# Substitutions at a nanobody interface with a DUF6957 protein

The starting design is a nanobody (VHH) that sits against its target, a DUF6957 domain-containing protein from Pseudomonadota, mainly through its CDR3 loop. Every structure and binding outcome described here is computed rather than measured.

Target sequence: MDLTRLAKLFGGQGTPIDGCSLSAKEAALSAQEKYAPRPYCLVSDWTILDLEVNSDELMALHTRGLEPVLVYAPCVVLDSRGRYQPGDWVRTSFQIGFESSGFFLTKNTVYVLLGRGNRQWITIDDLDALVGQ

Starting nanobody: EVQLVESGGGLVQPGGSLRLSCAASGFTSPPKVMGWFRQAPGQEREFVALIVWAGGRTDYEDSAKGRFTISRDNAKNTVYLQMNSLKPEDTGVYFCAASLFHSRRADAFIYWGQGTQVTVSS

Numbering is sequential along each chain, not by an antibody scheme. Residues belong to the nanobody unless marked as the target's.

In CDR3, F101 rests against target L70, R91, F94 and L127, while the H102 backbone hydrogen-bonds to target R91 and D128. L100, I110, Y111 and framework W112 meet the target's helical stretch from E57 to R64, and D107 reaches the target loops carrying S93 and N108. In CDR1, T28 hydrogen-bonds to target N54, and K32 forms a salt bridge with target D128.

Each mutant is made from and compared with the parent, meaning the best design so far.

## CDR3 and its CDR1 neighbour

Mutant 1. S103 only grazes target R91. What does S103T do?

Prediction: Computed binding is greatly improved, and this mutant becomes the parent. T103 still only grazes target R91, while K32 switches its salt bridge from target D128 to D125. These contacts hardly explain so large a gain; the branched threonine may steady the loop.

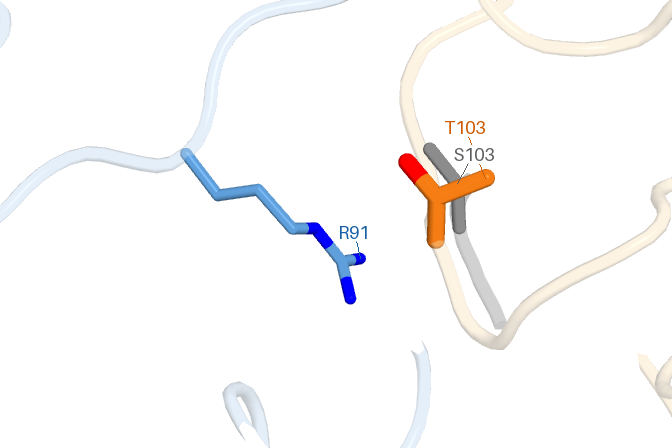
S103T beside target R91, with the old side chain gray, the new one orange and the target blue. Each close-up shows one of several predicted models, with close polar atoms joined by dashes; the text counts only contacts that most of the models share.

Mutant 2. T103 brushes target R91, and I110 lies against target L61 and F94. What follows from T103P with I110S?

Prediction: Modelled binding is sharply reduced, and no reliable pose emerges. Serine may leave the hydrophobic patch uncovered, or proline may distort the loop.

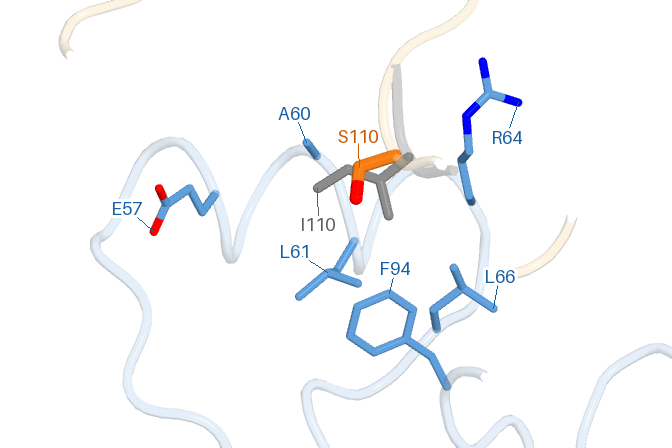
I110S overlaid on the parent's pose, near target A60, L61 and F94.

Mutant 3. L100 touches target E57 and I124. How does L100H fare alongside T103Q and I110M, at the two sites just examined?

Prediction: The combination greatly reduces expected binding. The nanobody cannot be placed with confidence. Methionine stays hydrophobic but changes shape, while histidine adds polarity; any of the three substitutions could be responsible.

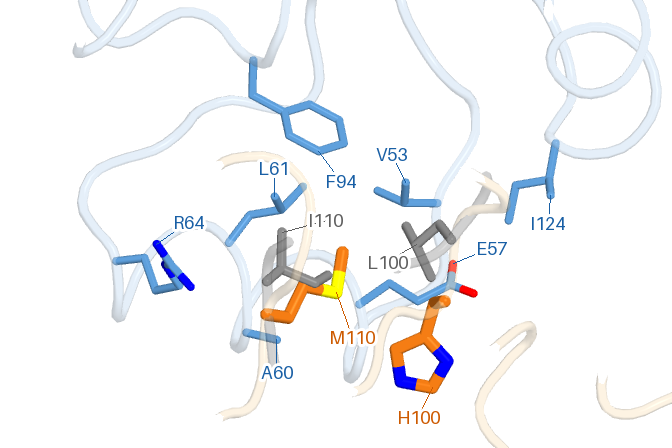
I110M and L100H among target E57, L61, F94 and I124.

Mutant 4. In the parent, T28 skims target N54 and D56, while D107 hydrogen-bonds to target S93 and N108 and touches target K107. What about T28A with D107R?

Prediction: Computed binding is much reduced, with no dependable pose. Arginine beside target K107 could cause repulsion, though its effect is not separated from that of T28A.

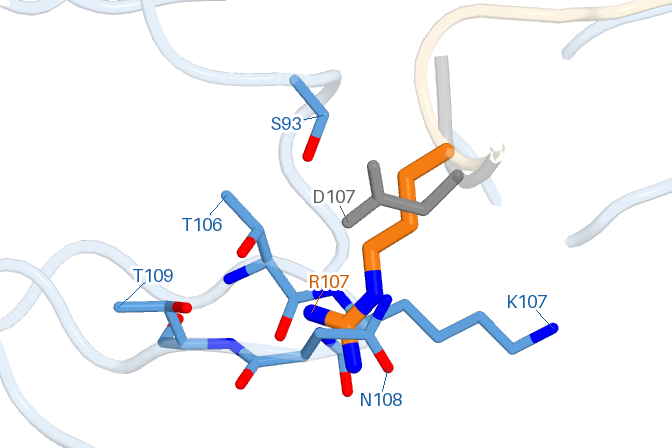
D107R overlaid on the parent's pose, near target S93, K107 and N108.

Mutant 5. L100 meets target E57 and I124, the H102 backbone bonds to target R91 and D128, and R105 hydrogen-bonds to the target's Y84 and Y111. What do L100Y, H102N and R105S do together?

Prediction: They strongly reduce modelled binding and leave the pose uncertain. Tyrosine may be too bulky for the leucine's site, but no contacts are available to confirm this.

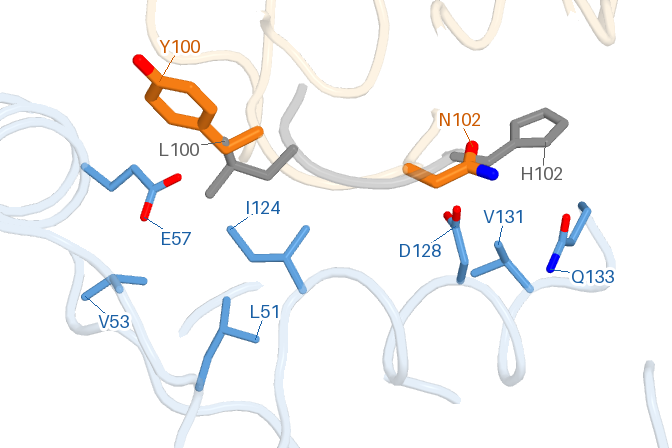
H102N and L100Y with target E57, I124 and D128.

Mutant 6. R105 and D107 make the hydrogen bonds just described, and A108 rests on target S93. What is expected of R105Y, D107S and A108Q?

Prediction: Expected binding is greatly reduced. Y105 finds no lasting partner, and S107 keeps only the bond to target S93. Q108 adds a hydrogen bond to target R91, apparently too little to offset the lost contacts, including those with target K107 and N108.

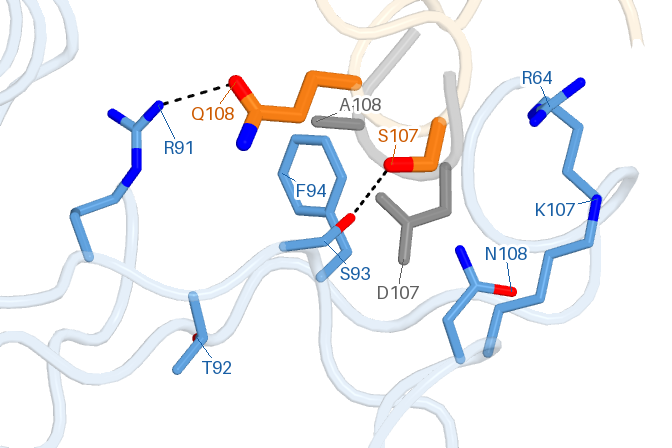
D107S and A108Q near target R91, S93, K107 and N108.

Mutant 7. T28 lightly touches target N54 and D56. How does T28E alone compare?

Prediction: Modelled binding is reduced. E28 puts a negative charge near target D56, making repulsion the likely cause. The K32 salt bridge also moves from target D125 back to D128.

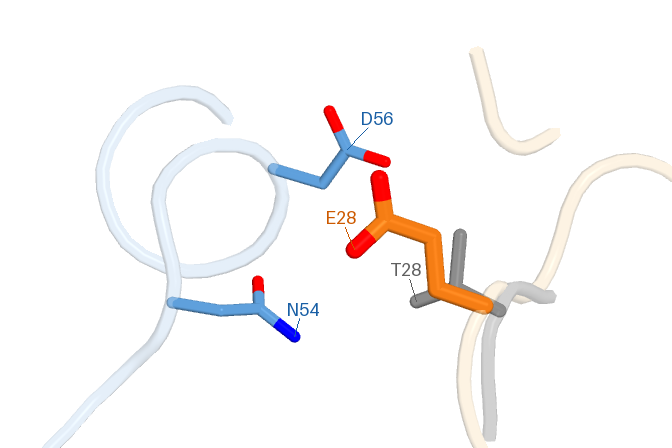
T28E beside target N54 and D56.

Mutant 8. H102 bonds through its backbone to target R91 and D128, and D107 engages target S93, K107 and N108. What happens with H102K and D107Y?

Prediction: Computed binding is heavily reduced, and the pose shifts. Y107 occupies the patch around target L70, R91 and L127 that F101 covers in the parent, while F101 gains target L51 and V53. K102 scarcely reaches target D128, and K32 loses its salt bridge. The new ring seems to compete for an occupied site.

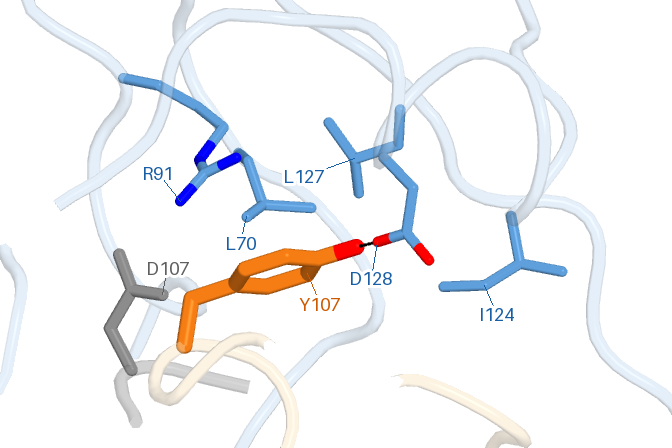
D107Y near target L70, R91, L127 and D128, with the parent overlaid on the new pose.

## Around target A60 and N108

Mutant 9. The nanobody's Y111 lies on target A60. What does Y111L do?

Prediction: Modelled binding is greatly reduced, and no trustworthy pose remains. Hydrophobicity alone appears insufficient here; the broad, flat ring may cover the helix or support CDR3 in a way leucine cannot.

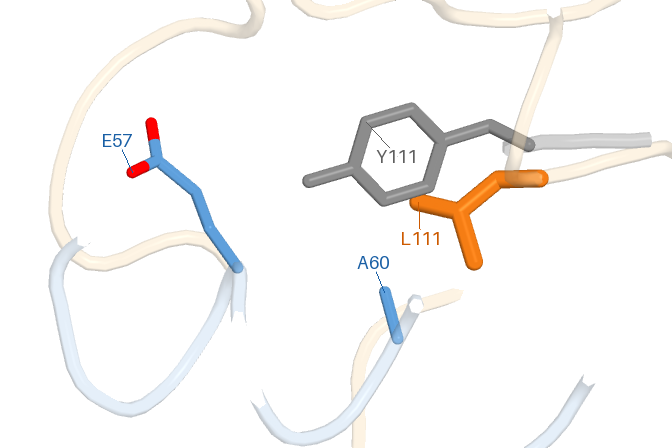
Y111L beside target E57 and A60.

Mutant 10. At the same contact with target A60, near the acidic target E57, how does Y111R fare?

Prediction: Expected binding is again sharply reduced, with the placement unresolved. A possible charge pair seems no substitute for the ring, which fits the leucine result.

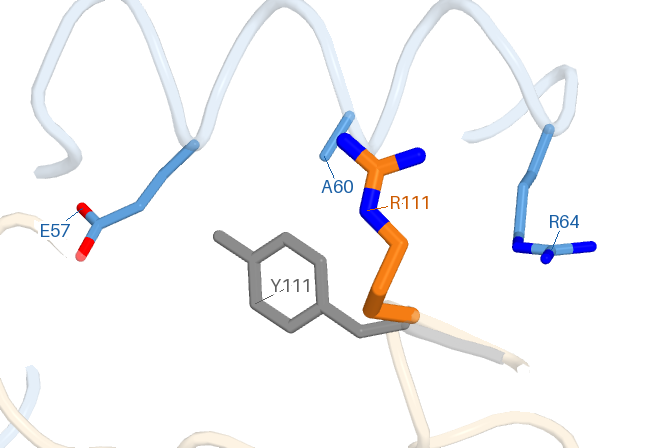
Y111R overlaid on the parent's pose, near target E57, A60 and R64.

Mutant 11. R105 hydrogen-bonds to the target's Y84 and Y111, while A106 has no consistent target contact. What follows from R105D with A106V?

Prediction: Computed binding is improved, and both substitutions pass into the new parent. D105 only brushes target S93 and N108, and V106 has no steady partner. K32 gains contact with target I124, while D107 loses its bond to target S93. The contacts do not explain the gain, but the arginine's hydrogen bonds appear dispensable.

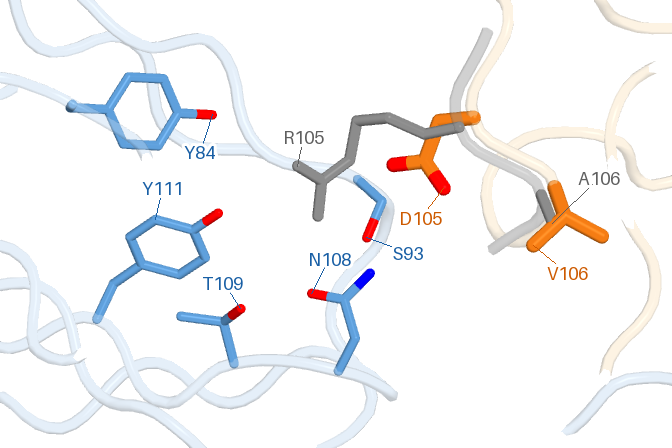
R105D and A106V with target Y84, S93, N108 and Y111.

## CDR1 and CDR3 along the target helices

Mutant 12. T28 now hydrogen-bonds to target N54, L100 touches target E57 and I124, and I110 covers target L61 and F94. What do T28S, L100R and I110Q do?

Prediction: They greatly reduce modelled binding, and no pose is convincing. Replacing two hydrophobic contact residues with charged or polar ones is the probable cause, though no substitution is tested alone.

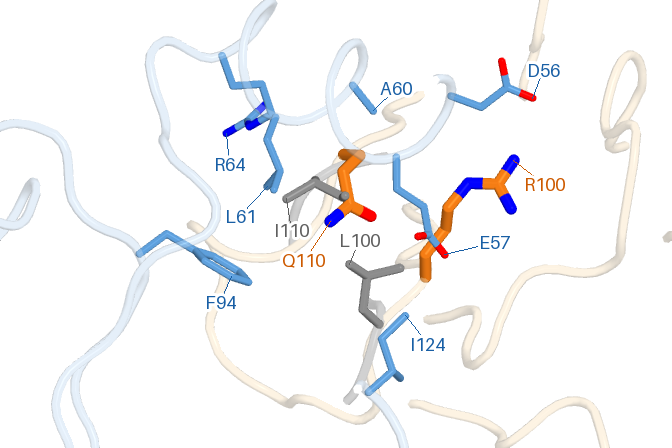
I110Q and L100R among target E57, L61, F94 and I124.

Mutant 13. T28 bonds to target N54, W53 in CDR2 makes no persistent contact, and F109 grazes target R64. What about T28K, W53L and F109Y?

Prediction: Expected binding is improved, and all three are carried forward. K28 lies against target D56 and forms a salt bridge with it, while L53 and Y109 make as little contact as their predecessors. Charge pairing is a plausible reason and agrees with T28E, although the other substitutions may contribute.

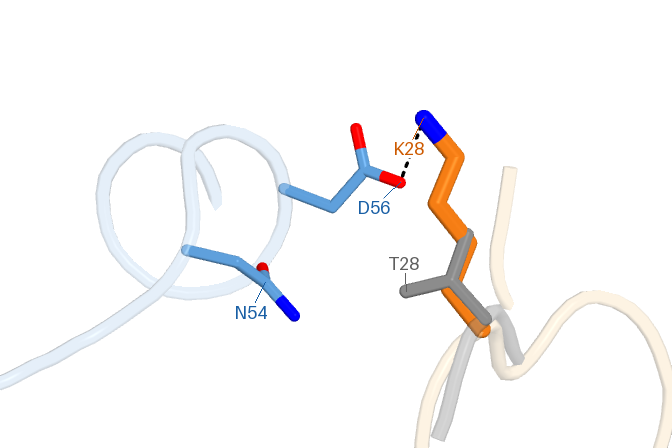
T28K beside target N54 and D56.

Mutant 14. L100 sits against target E57 and I124, and Y111 against target A60. How do L100I and Y111M compare?

Prediction: Computed binding is strongly reduced. I100 keeps target E57 but trades target I124 for L51 and F94, and M111 still touches target A60. K28 loses its salt bridge, and K32 leaves target D125 and D128 for E57. Losing the ring is a likely factor, given the other substitutions at 111.

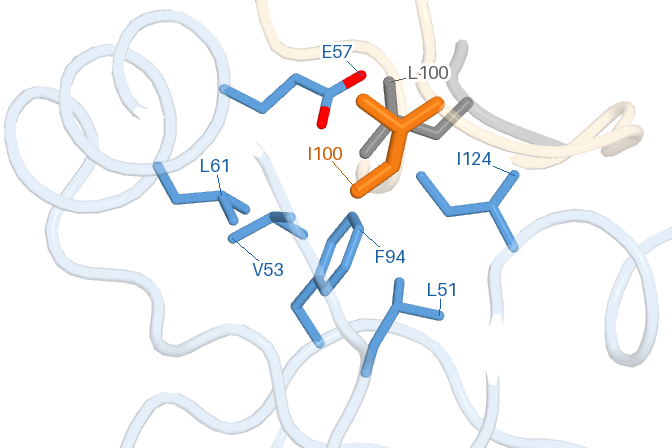
L100I among target L51, E57, F94 and I124.

Mutant 15. K32 touches target I124 and D128 and pairs with target D125, while I110 covers target A60, L61 and F94. What do K32R and I110V do?

Prediction: Modelled binding is greatly reduced, conservative as both are. R32 forms salt bridges with target D125 and D128, but no longer packs against target I124. V110 loses target A60, and F101 loses target D128. Close fit may matter more here than an added charge pair.

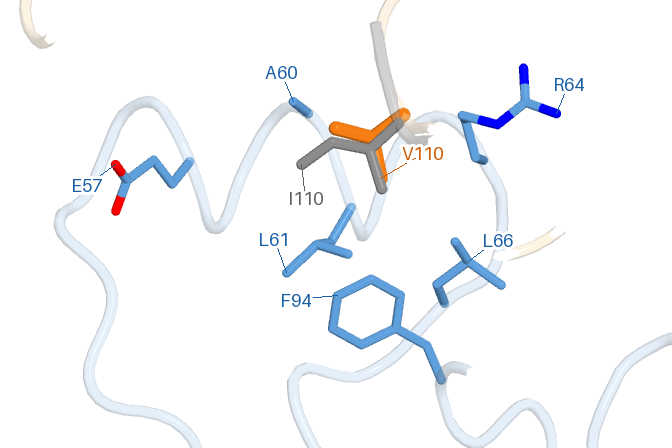
I110V near target A60, L61 and F94.

## Around target R91 and F94

Mutant 16. L100 meets target E57 and I124, D107 touches target K107 and bonds to target N108, and A108 skims target S93 and F94. What follows from L100I, D107L and A108L?

Prediction: The trio reduces expected binding. I100 keeps the leucine's partners, L107 rests on target S93, and L108 spreads over target R91, S93 and F94. CDR1 gains hydrogen bonds but loses the K28 salt bridge, and F101 loses target L70. The added hydrophobic contact seems not to repay these losses and that of the aspartate's bond.

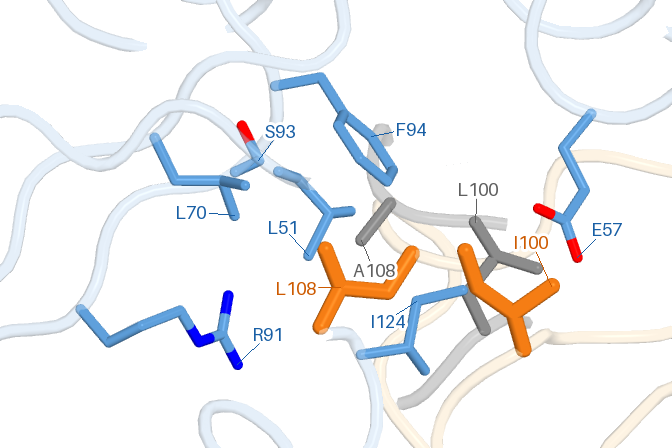
L100I and A108L with target E57, R91, S93, F94 and I124.

Mutant 17. K32 pairs with target D125, F101 contacts target L70, R91, F94, L127 and D128, and the H102 backbone bonds to target R91 and D128. What about K32A, F101L and H102N?

Prediction: Computed binding is reduced. A32 cannot form a salt bridge, while L101 retains most of the ring's partners. N102 keeps the backbone bond to target R91 and touches target V131, but loses the bond to target D128. A looser hold on this acidic helix may explain the decline.

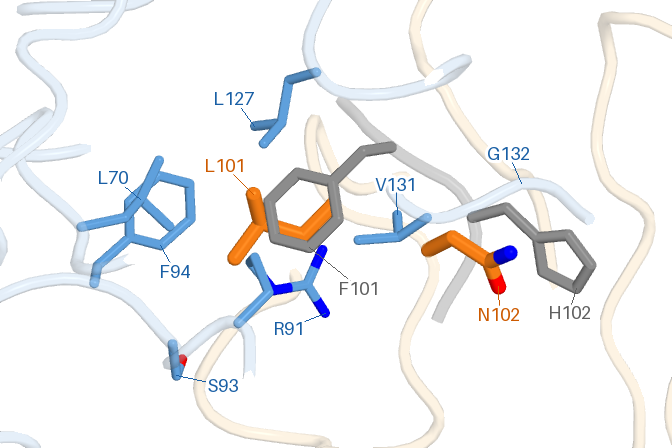
F101L and H102N among target L70, R91, F94, L127 and V131.

## The whole interface

The best design is mutant 13, carrying T28K, W53L, S103T, R105D, A106V and F109Y. Its predicted binding is greatly improved over the start, and its interface is modelled with confidence.

Final nanobody: EVQLVESGGGLVQPGGSLRLSCAASGFKSPPKVMGWFRQAPGQEREFVALIVLAGGRTDYEDSAKGRFTISRDNAKNTVYLQMNSLKPEDTGVYFCAASLFHTRDVDAYIYWGQGTQVTVSS

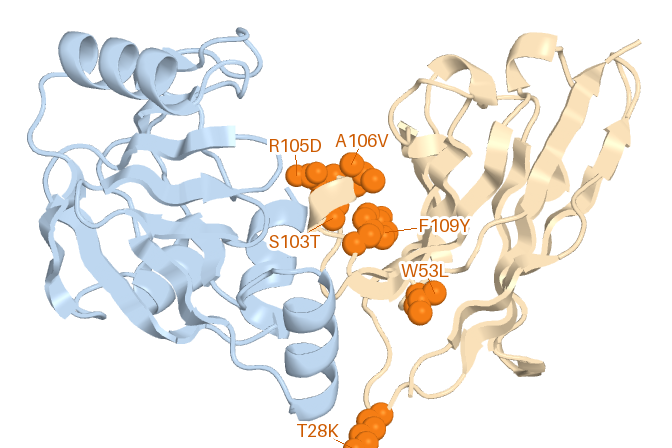
The final complex, with the target pale blue, the nanobody pale orange and the side chains that differ from the start as orange spheres.

The predictions favor a closely fitted hydrophobic centre: L100 against target E57 and I124, F101 on the patch around target L70 and L127, I110 over target L61 and F94, and Y111 on target A60. Around it they favor K28 and K32 facing target D56 and D125, backbone hydrogen bonds from H102, and D105 and D107, both bonded to target N108 in the final model.

Single substitutions give the firmest guidance: prefer threonine to serine at 103, keep tyrosine at 111, and avoid negative charge at 28. The combined mutants argue, less certainly, against polar or reshaped side chains at 100 and 110, and against replacing K32 or D107.